# Substitutions in a nanobody against a bacterial MazG-like protein

The target is a bacterial NTP pyrophosphohydrolase MazG-like domain-containing protein.

Target sequence: MNKKTVSINELIKVCYAIARSKGWWDRRRSDAELIALMHSELSEALEALREHKPKEELAEELADCCIRIFDYCGRKKIDLERAILKKIEKNKNRPYRHGNKKY

Starting nanobody, numbered sequentially along the chain: QVQLQESGGGLVQPGGSLRLSCAASGSIFALVRGGWYRQTPGNQRELVATIKYRDITRYADSLKGRFTISRENAENTVYLQMNSLKPEDTAIYYCKYKTMGRNFGEERYWGQGTQVTVSS

All complexes described here are computer models, and the binding outcomes are predictions drawn from them rather than measurements.

## Round 1: D to G at position 55, R to Y at position 108

With these two substitutions, the modelled interface is likely better than that of the starting design. In CDR3, Y108 replaces a salt bridge to target E47 with a hydrogen bond. CDR2 position 55 has no stable contact before or after, but packing against target R68 passes from binder Y53 to R54. Removing an aspartate near an acidic surface may help, though neither substitution is tested alone. Both enter the parent sequence, the best design so far.

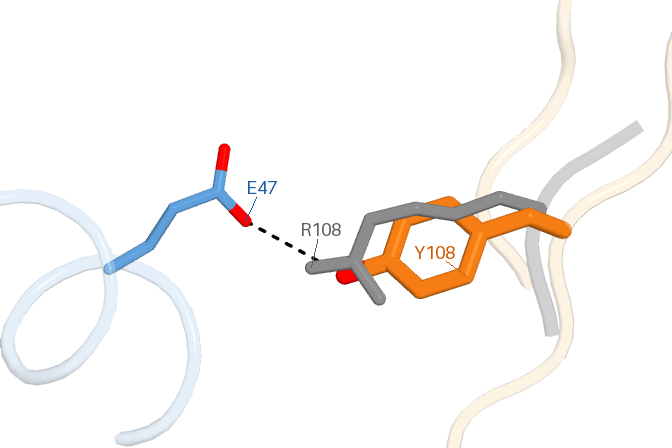
R to Y at position 108 beside target E47, with the old side chain gray, the new one orange and target residues blue. Each close-up shows one of several predicted models, with close polar atoms joined by dashes; the text goes by what most predictions agree on, which may be fewer bonds.

## Round 2: E to I at position 106

The predicted outcome is no real change in binding. In CDR3, E106 both hydrogen-bonds to target S43 and packs against it, while isoleucine keeps only the packing. The hydrogen bond therefore seems dispensable. The parent sequence keeps E106.

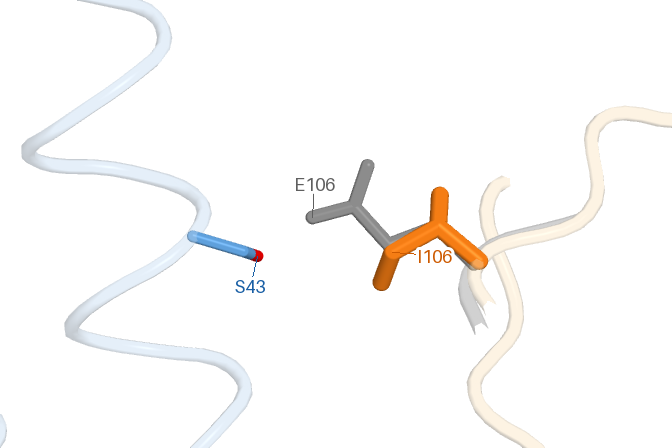
E to I at position 106, with target S43.

## Round 3: E to P at position 106

Predicted binding improves with proline. It gives up the same hydrogen bond and only grazes target S43, so contacts do not explain the gain. Charge removal alone is also an unlikely reason, since isoleucine achieves that too. Proline may instead hold the CDR3 backbone in a useful shape. P106 is carried forward.

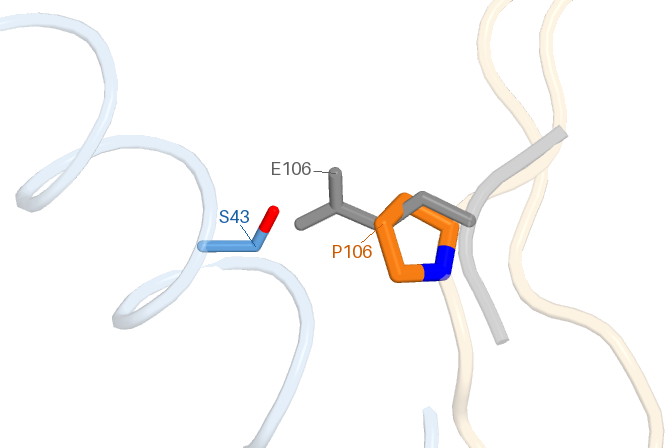
E to P at position 106, with target S43.

## Round 4: A to F at position 30, L to F at position 31, I to V at position 56

Carrying these three substitutions, the modelled complex appears much less stable than the parent's. In CDR1, F30 extends alanine's contact with target L37 to E33 and A36. However, binder position 31 loses its light touch on target L37, and CDR2 position 56 its light touch on target D64. Binder F29 also stops packing on target A32, and binder Y53 on target R29. Two added rings may displace their neighbors, but no single cause is isolated. None of the three is kept.

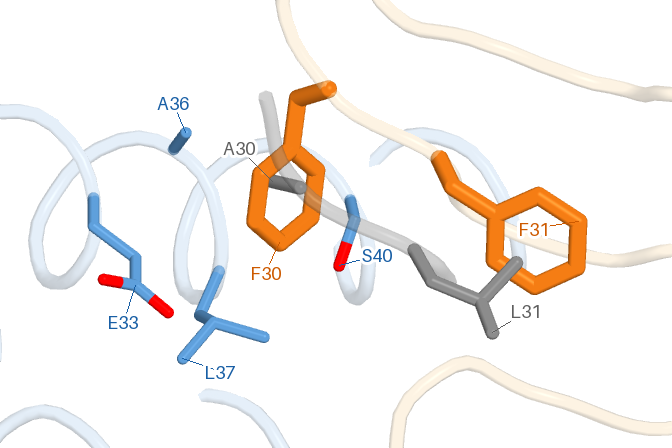
A to F at position 30 and L to F at position 31, with target E33, A36, L37 and S40.

## Round 5: R to Y at position 58, F to V at position 104

This variant's affinity is estimated to be far lower than that of the parent sequence. In CDR2, R58 forms salt bridges with target E57 and E60, whereas neutral tyrosine only brushes E60. In CDR3, valine retains none of phenylalanine's packing on target I35, A36 and H39. Either loss could contribute, and both substitutions are dropped.

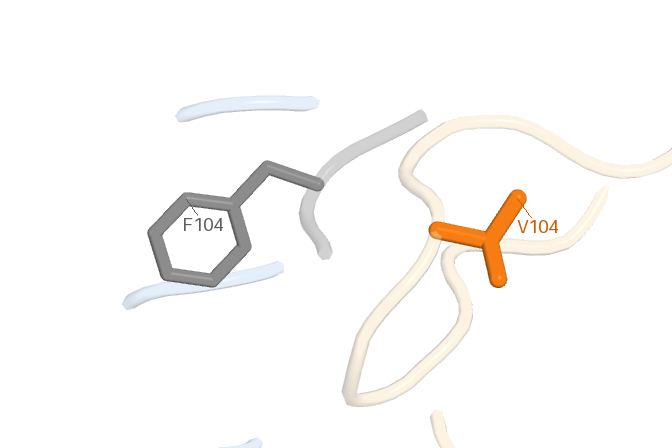
F to V at position 104, with the old binder overlaid on the new pose and no target residue near enough to draw.

## Round 6: Y to S at position 53

With serine here, the modelled interface is likely about as good as the parent's. In CDR2, Y53 packs against and hydrogen-bonds to target R29, while S53 hydrogen-bonds to target R68. Binder M100 also loses its packing on target A36. Exchanging one arginine partner for another seems roughly neutral, and the parent sequence is unchanged.

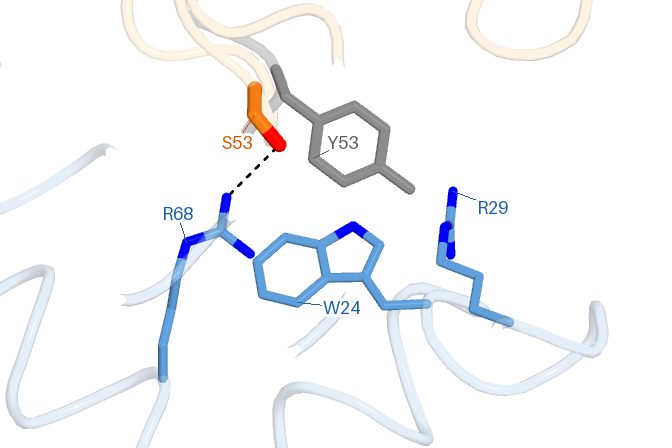
Y to S at position 53, with target W24, R29 and R68.

## Round 7: Y to S at position 53, F to A at position 104, G to Q at position 105

The predicted outcome of this combination is a gain in binding. S53 again trades target R29 for R68. In CDR3, A104 keeps contact with target H39 but gives up I35 and A36, and position 105 has no lasting contact as either residue. The contacts do not account for the gain. Since S53 alone is neutral, the CDR3 pair may be acting on loop shape. All three join the parent sequence.

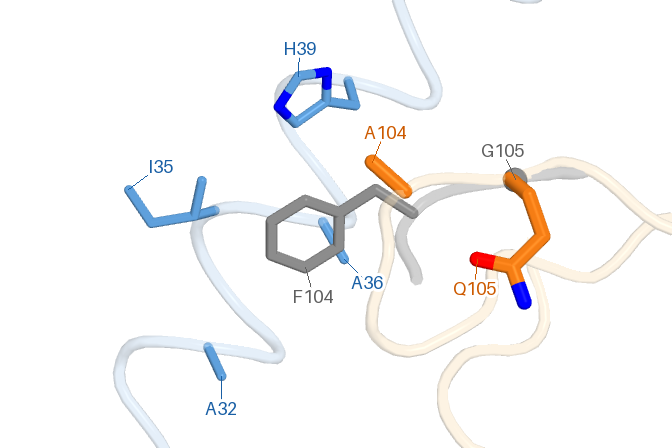
F to A at position 104 and G to Q at position 105, with target A32, I35, A36 and H39.

## Round 8: I to S at position 56, A to F at position 104

Predicted binding remains comparable after these substitutions. F104 recovers the packing on target I35 and A36, while S56 loses isoleucine's marginal contact with target D64. Unless the two effects cancel, the large ring adds little over alanine. The parent sequence keeps I56 and A104.

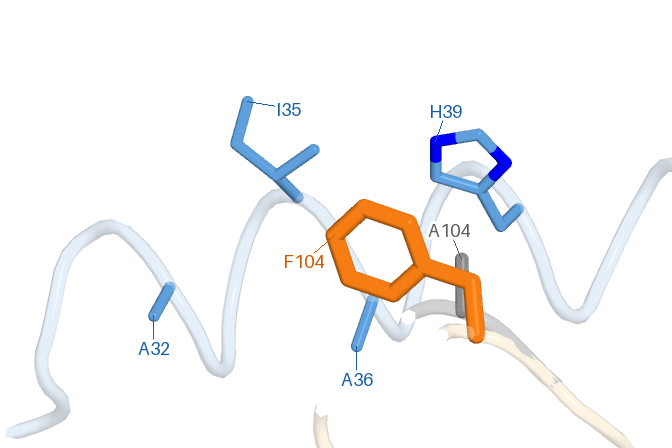
A to F at position 104, with target A32, I35, A36 and H39.

## Round 9: R to I at position 54, K to T at position 98, A to V at position 104

Carrying these substitutions, the complex is predicted to be far less stable, and no reliable binding arrangement emerges. In the parent sequence, CDR2's R54 forms a salt bridge with target D71 and packs on W24 and R68. CDR3's K98 pairs with target E44 and E47 and hydrogen-bonds to S43, while binder A104 rests on target H39. The new contacts cannot be judged, but removing two positive charges from an acidic site is a plausible cause. The variant is discarded.

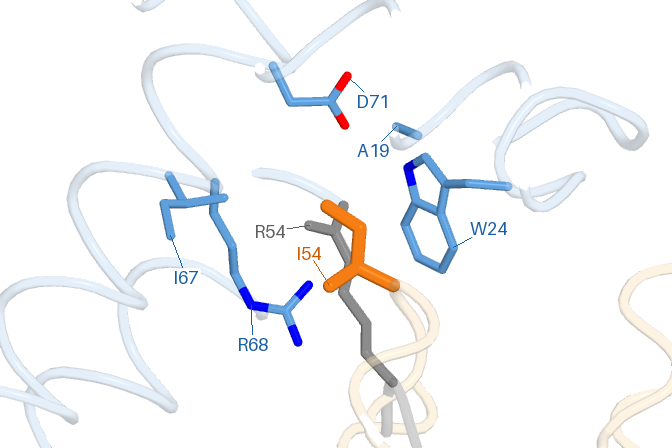
R to I at position 54, with target A19, W24, I67, R68 and D71.

## Round 10: R to H at position 54, K to N at position 98, Y to S at position 108

Affinity is estimated to be far below that of the parent sequence, again without a trustworthy pose. Histidine and asparagine are polar, but shorter and largely uncharged, so they are unlikely to reproduce the salt bridges to target D71, E44 and E47. Serine also removes the tyrosine that reaches target E47. The individual effects cannot be separated, and nothing is carried forward.

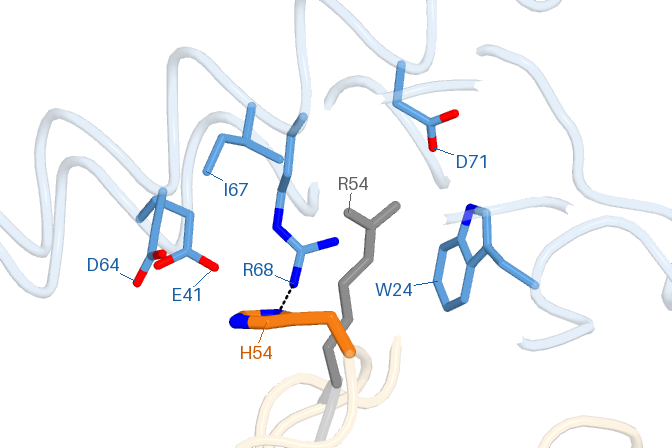
R to H at position 54, with target W24, E41, D64, I67, R68 and D71.

## Round 11: K to D at position 52, R to F at position 54

With this CDR2 pair, the modelled interface is likely much worse than the parent's. K52 forms salt bridges with target E41, E61 and D64, whereas aspartate makes no stable contact and is probably repelled by that cluster. F54 packs on target D64, I67 and R68 but loses W24 and the salt bridge to D71. The parent sequence keeps both basic residues.

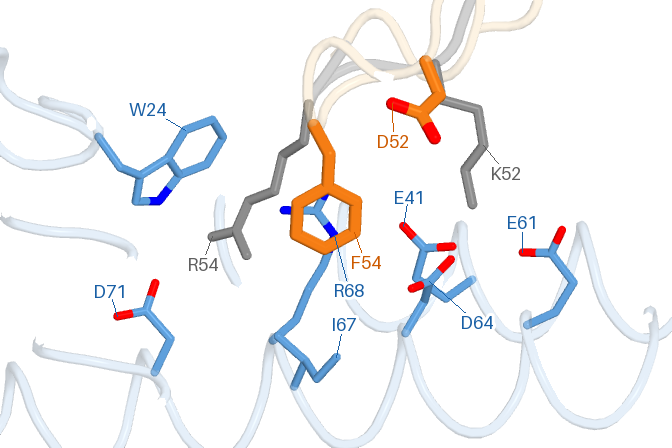
K to D at position 52 and R to F at position 54, with target W24, E41, E61, D64, I67, R68 and D71.

## Round 12: K to N at position 52

The predicted outcome is a loss of binding. Asparagine forms no lasting contact in place of lysine's salt bridges to target E41, E61 and D64. This single substitution suggests that avoiding a negative charge is not enough, and that the cluster needs a long, positive side chain. K52 stays.

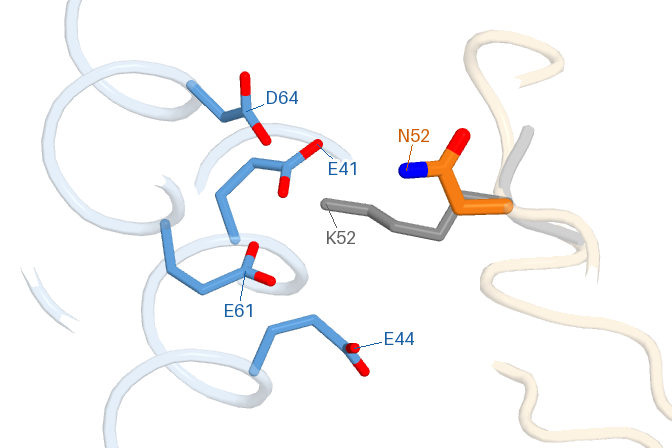
K to N at position 52, with target E41, E44, E61 and D64.

## Round 13: K to Y at position 98

Predicted binding deteriorates sharply. Tyrosine preserves the hydrogen bond to target S43 and packs on E44, but the salt bridges to E44 and E47 disappear. Binder Y108 also loses its hydrogen bond to target E47. Lysine's charge thus appears to matter more than its hydrogen bond to the serine, and K98 is retained.

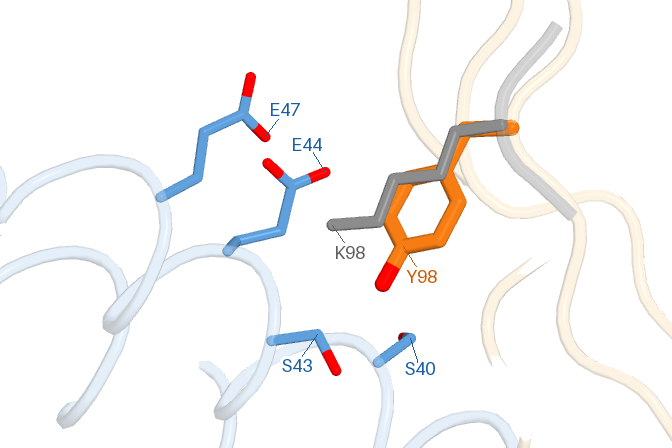
K to Y at position 98, with target S40, S43, E44 and E47.

## Round 14: S to Y at position 53

With tyrosine restored, the modelled complex appears as stable as the parent's. Y53 returns to target R29 and gives up the hydrogen bond to R68, while binder M100 loses its packing on target A36. As in round 6, the two residues seem interchangeable. The parent sequence keeps S53.

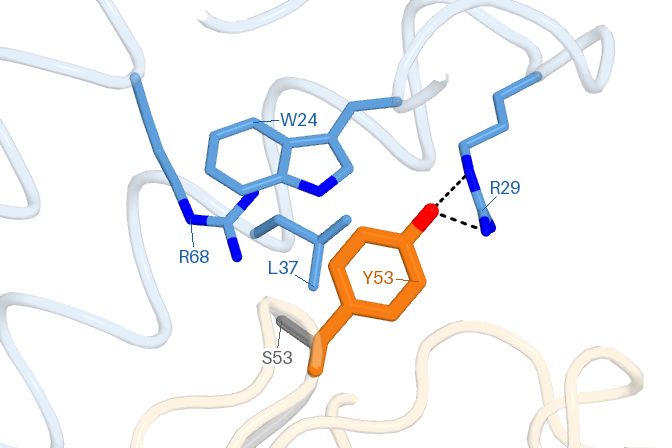
S to Y at position 53, with target W24, R29, L37 and R68.

## Round 15: V to S at position 32, G to S at position 101

This variant's affinity is estimated to be higher than that of the parent sequence. In CDR1, S32 touches target S40 and E44 more lightly than valine does, and CDR3 position 101 skims target A36 as either residue. Elsewhere, binder R58 gains packing on target E57 and a salt bridge to E61, while binder M100 loses contact with target A36. A smaller, polar residue at position 32 may let the binder settle better on this polar surface, but neither serine is tested alone. Both are carried forward.

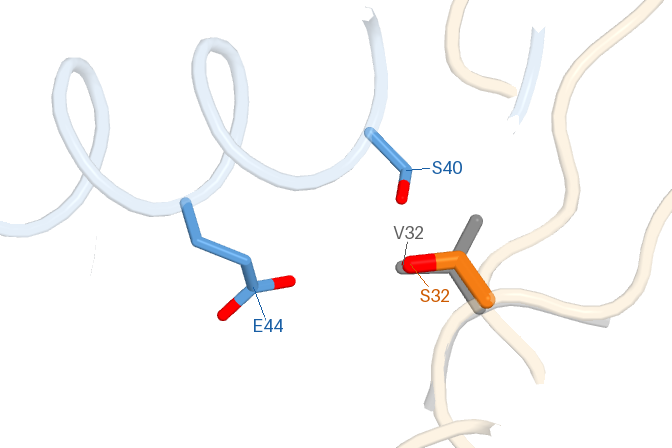
V to S at position 32, with target S40 and E44.

## Round 16: G to Q at position 34

With glutamine here, the modelled interface is likely better than the parent's. This CDR1 position has no stable target contact before or after, so contacts offer no explanation. Glutamine might support the neighboring loops from within the binder. Q34 enters the parent sequence.

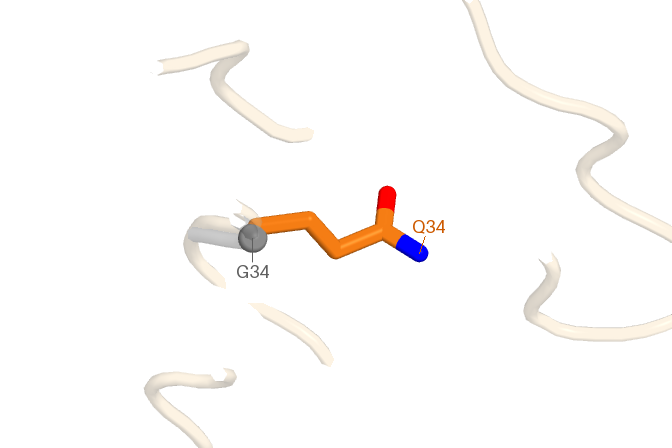
G to Q at position 34, with no target residue near enough to draw.

## Round 17: R to F at position 54

The predicted outcome of this substitution alone is weaker binding. Phenylalanine keeps the packing on target W24 and R68 and removes a positive charge close to R68, but it cannot form the salt bridge to D71. That bridge apparently outweighs any repulsion between the two arginines. R54 stays.

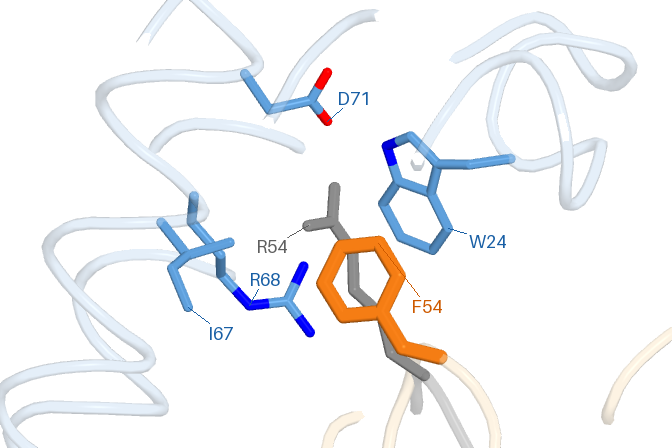
R to F at position 54, with target W24, I67, R68 and D71.

## Round 18: K to H at position 52, K to N at position 98

Predicted binding deteriorates greatly with this pair. H52 packs on and hydrogen-bonds to target E41, N98 only brushes target E44, and the salt bridges of both lysines are gone. Binder R33 trades its bridge to target E47 for one to E61, and binder Y108 loses its bond to E47. Neutral polar residues again seem unable to replace the charges, and both substitutions are dropped.

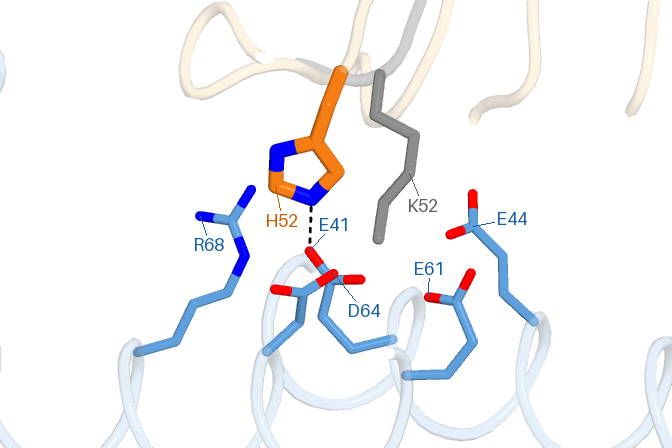
K to H at position 52, with target E41, E44, E61, D64 and R68.

## The final design

The best design is the one from round 16. It carries S32, Q34, S53, G55, A104, S101, Q105, P106 and Y108. It is predicted to bind far better than the starting nanobody, and its interface is modelled with confidence.

Final sequence: QVQLQESGGGLVQPGGSLRLSCAASGSIFALSRQGWYRQTPGNQRELVATIKSRGITRYADSLKGRFTISRENAENTVYLQMNSLKPEDTAIYYCKYKTMSRNAQPEYYWGQGTQVTVSS

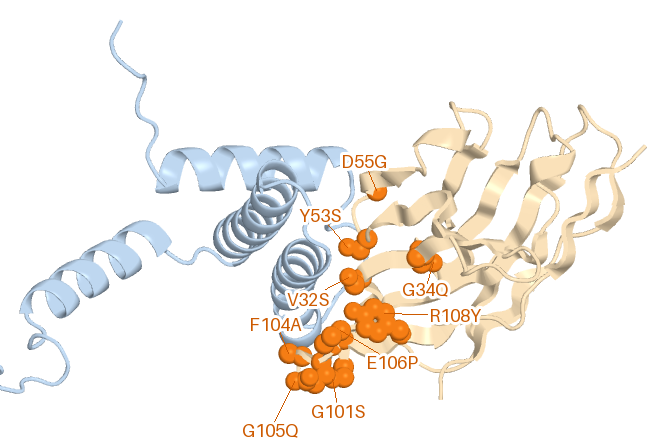
The whole final complex, with the target pale blue, the binder pale orange and side chains that differ from the start shown as orange spheres.

## What this target wants from a binder

Above all, the predictions favor long, positive side chains facing the target's acidic helices. Binder K98 pairs with target E44 and E47, K52 with E41, E61 and D64, and R54 with D71. Replacing any one alone weakens predicted binding, most severely in the substitution at position 98. Binder R33, facing target E44 and E47, and R58, facing E57 and E60, fit the same pattern, though neither is tested alone.

Nonpolar packing comes from binder F29 on target A32, E33 and A36, binder A30 on target L37, and binder M100 on target A36, H39 and S40. Alanine suffices at binder position 104, position 53 accepts serine or tyrosine, and tyrosine can serve at 108. The models also favor P106, Q34 and, as a pair, S32 and S101, all with little or no direct target contact.

The main thing to avoid, according to the predictions, is a neutral or acidic residue at binder position 52, 54 or 98, even one that preserves packing or a hydrogen bond. Added bulk at positions 30 and 31 also calls for caution, although that evidence comes from one combined variant.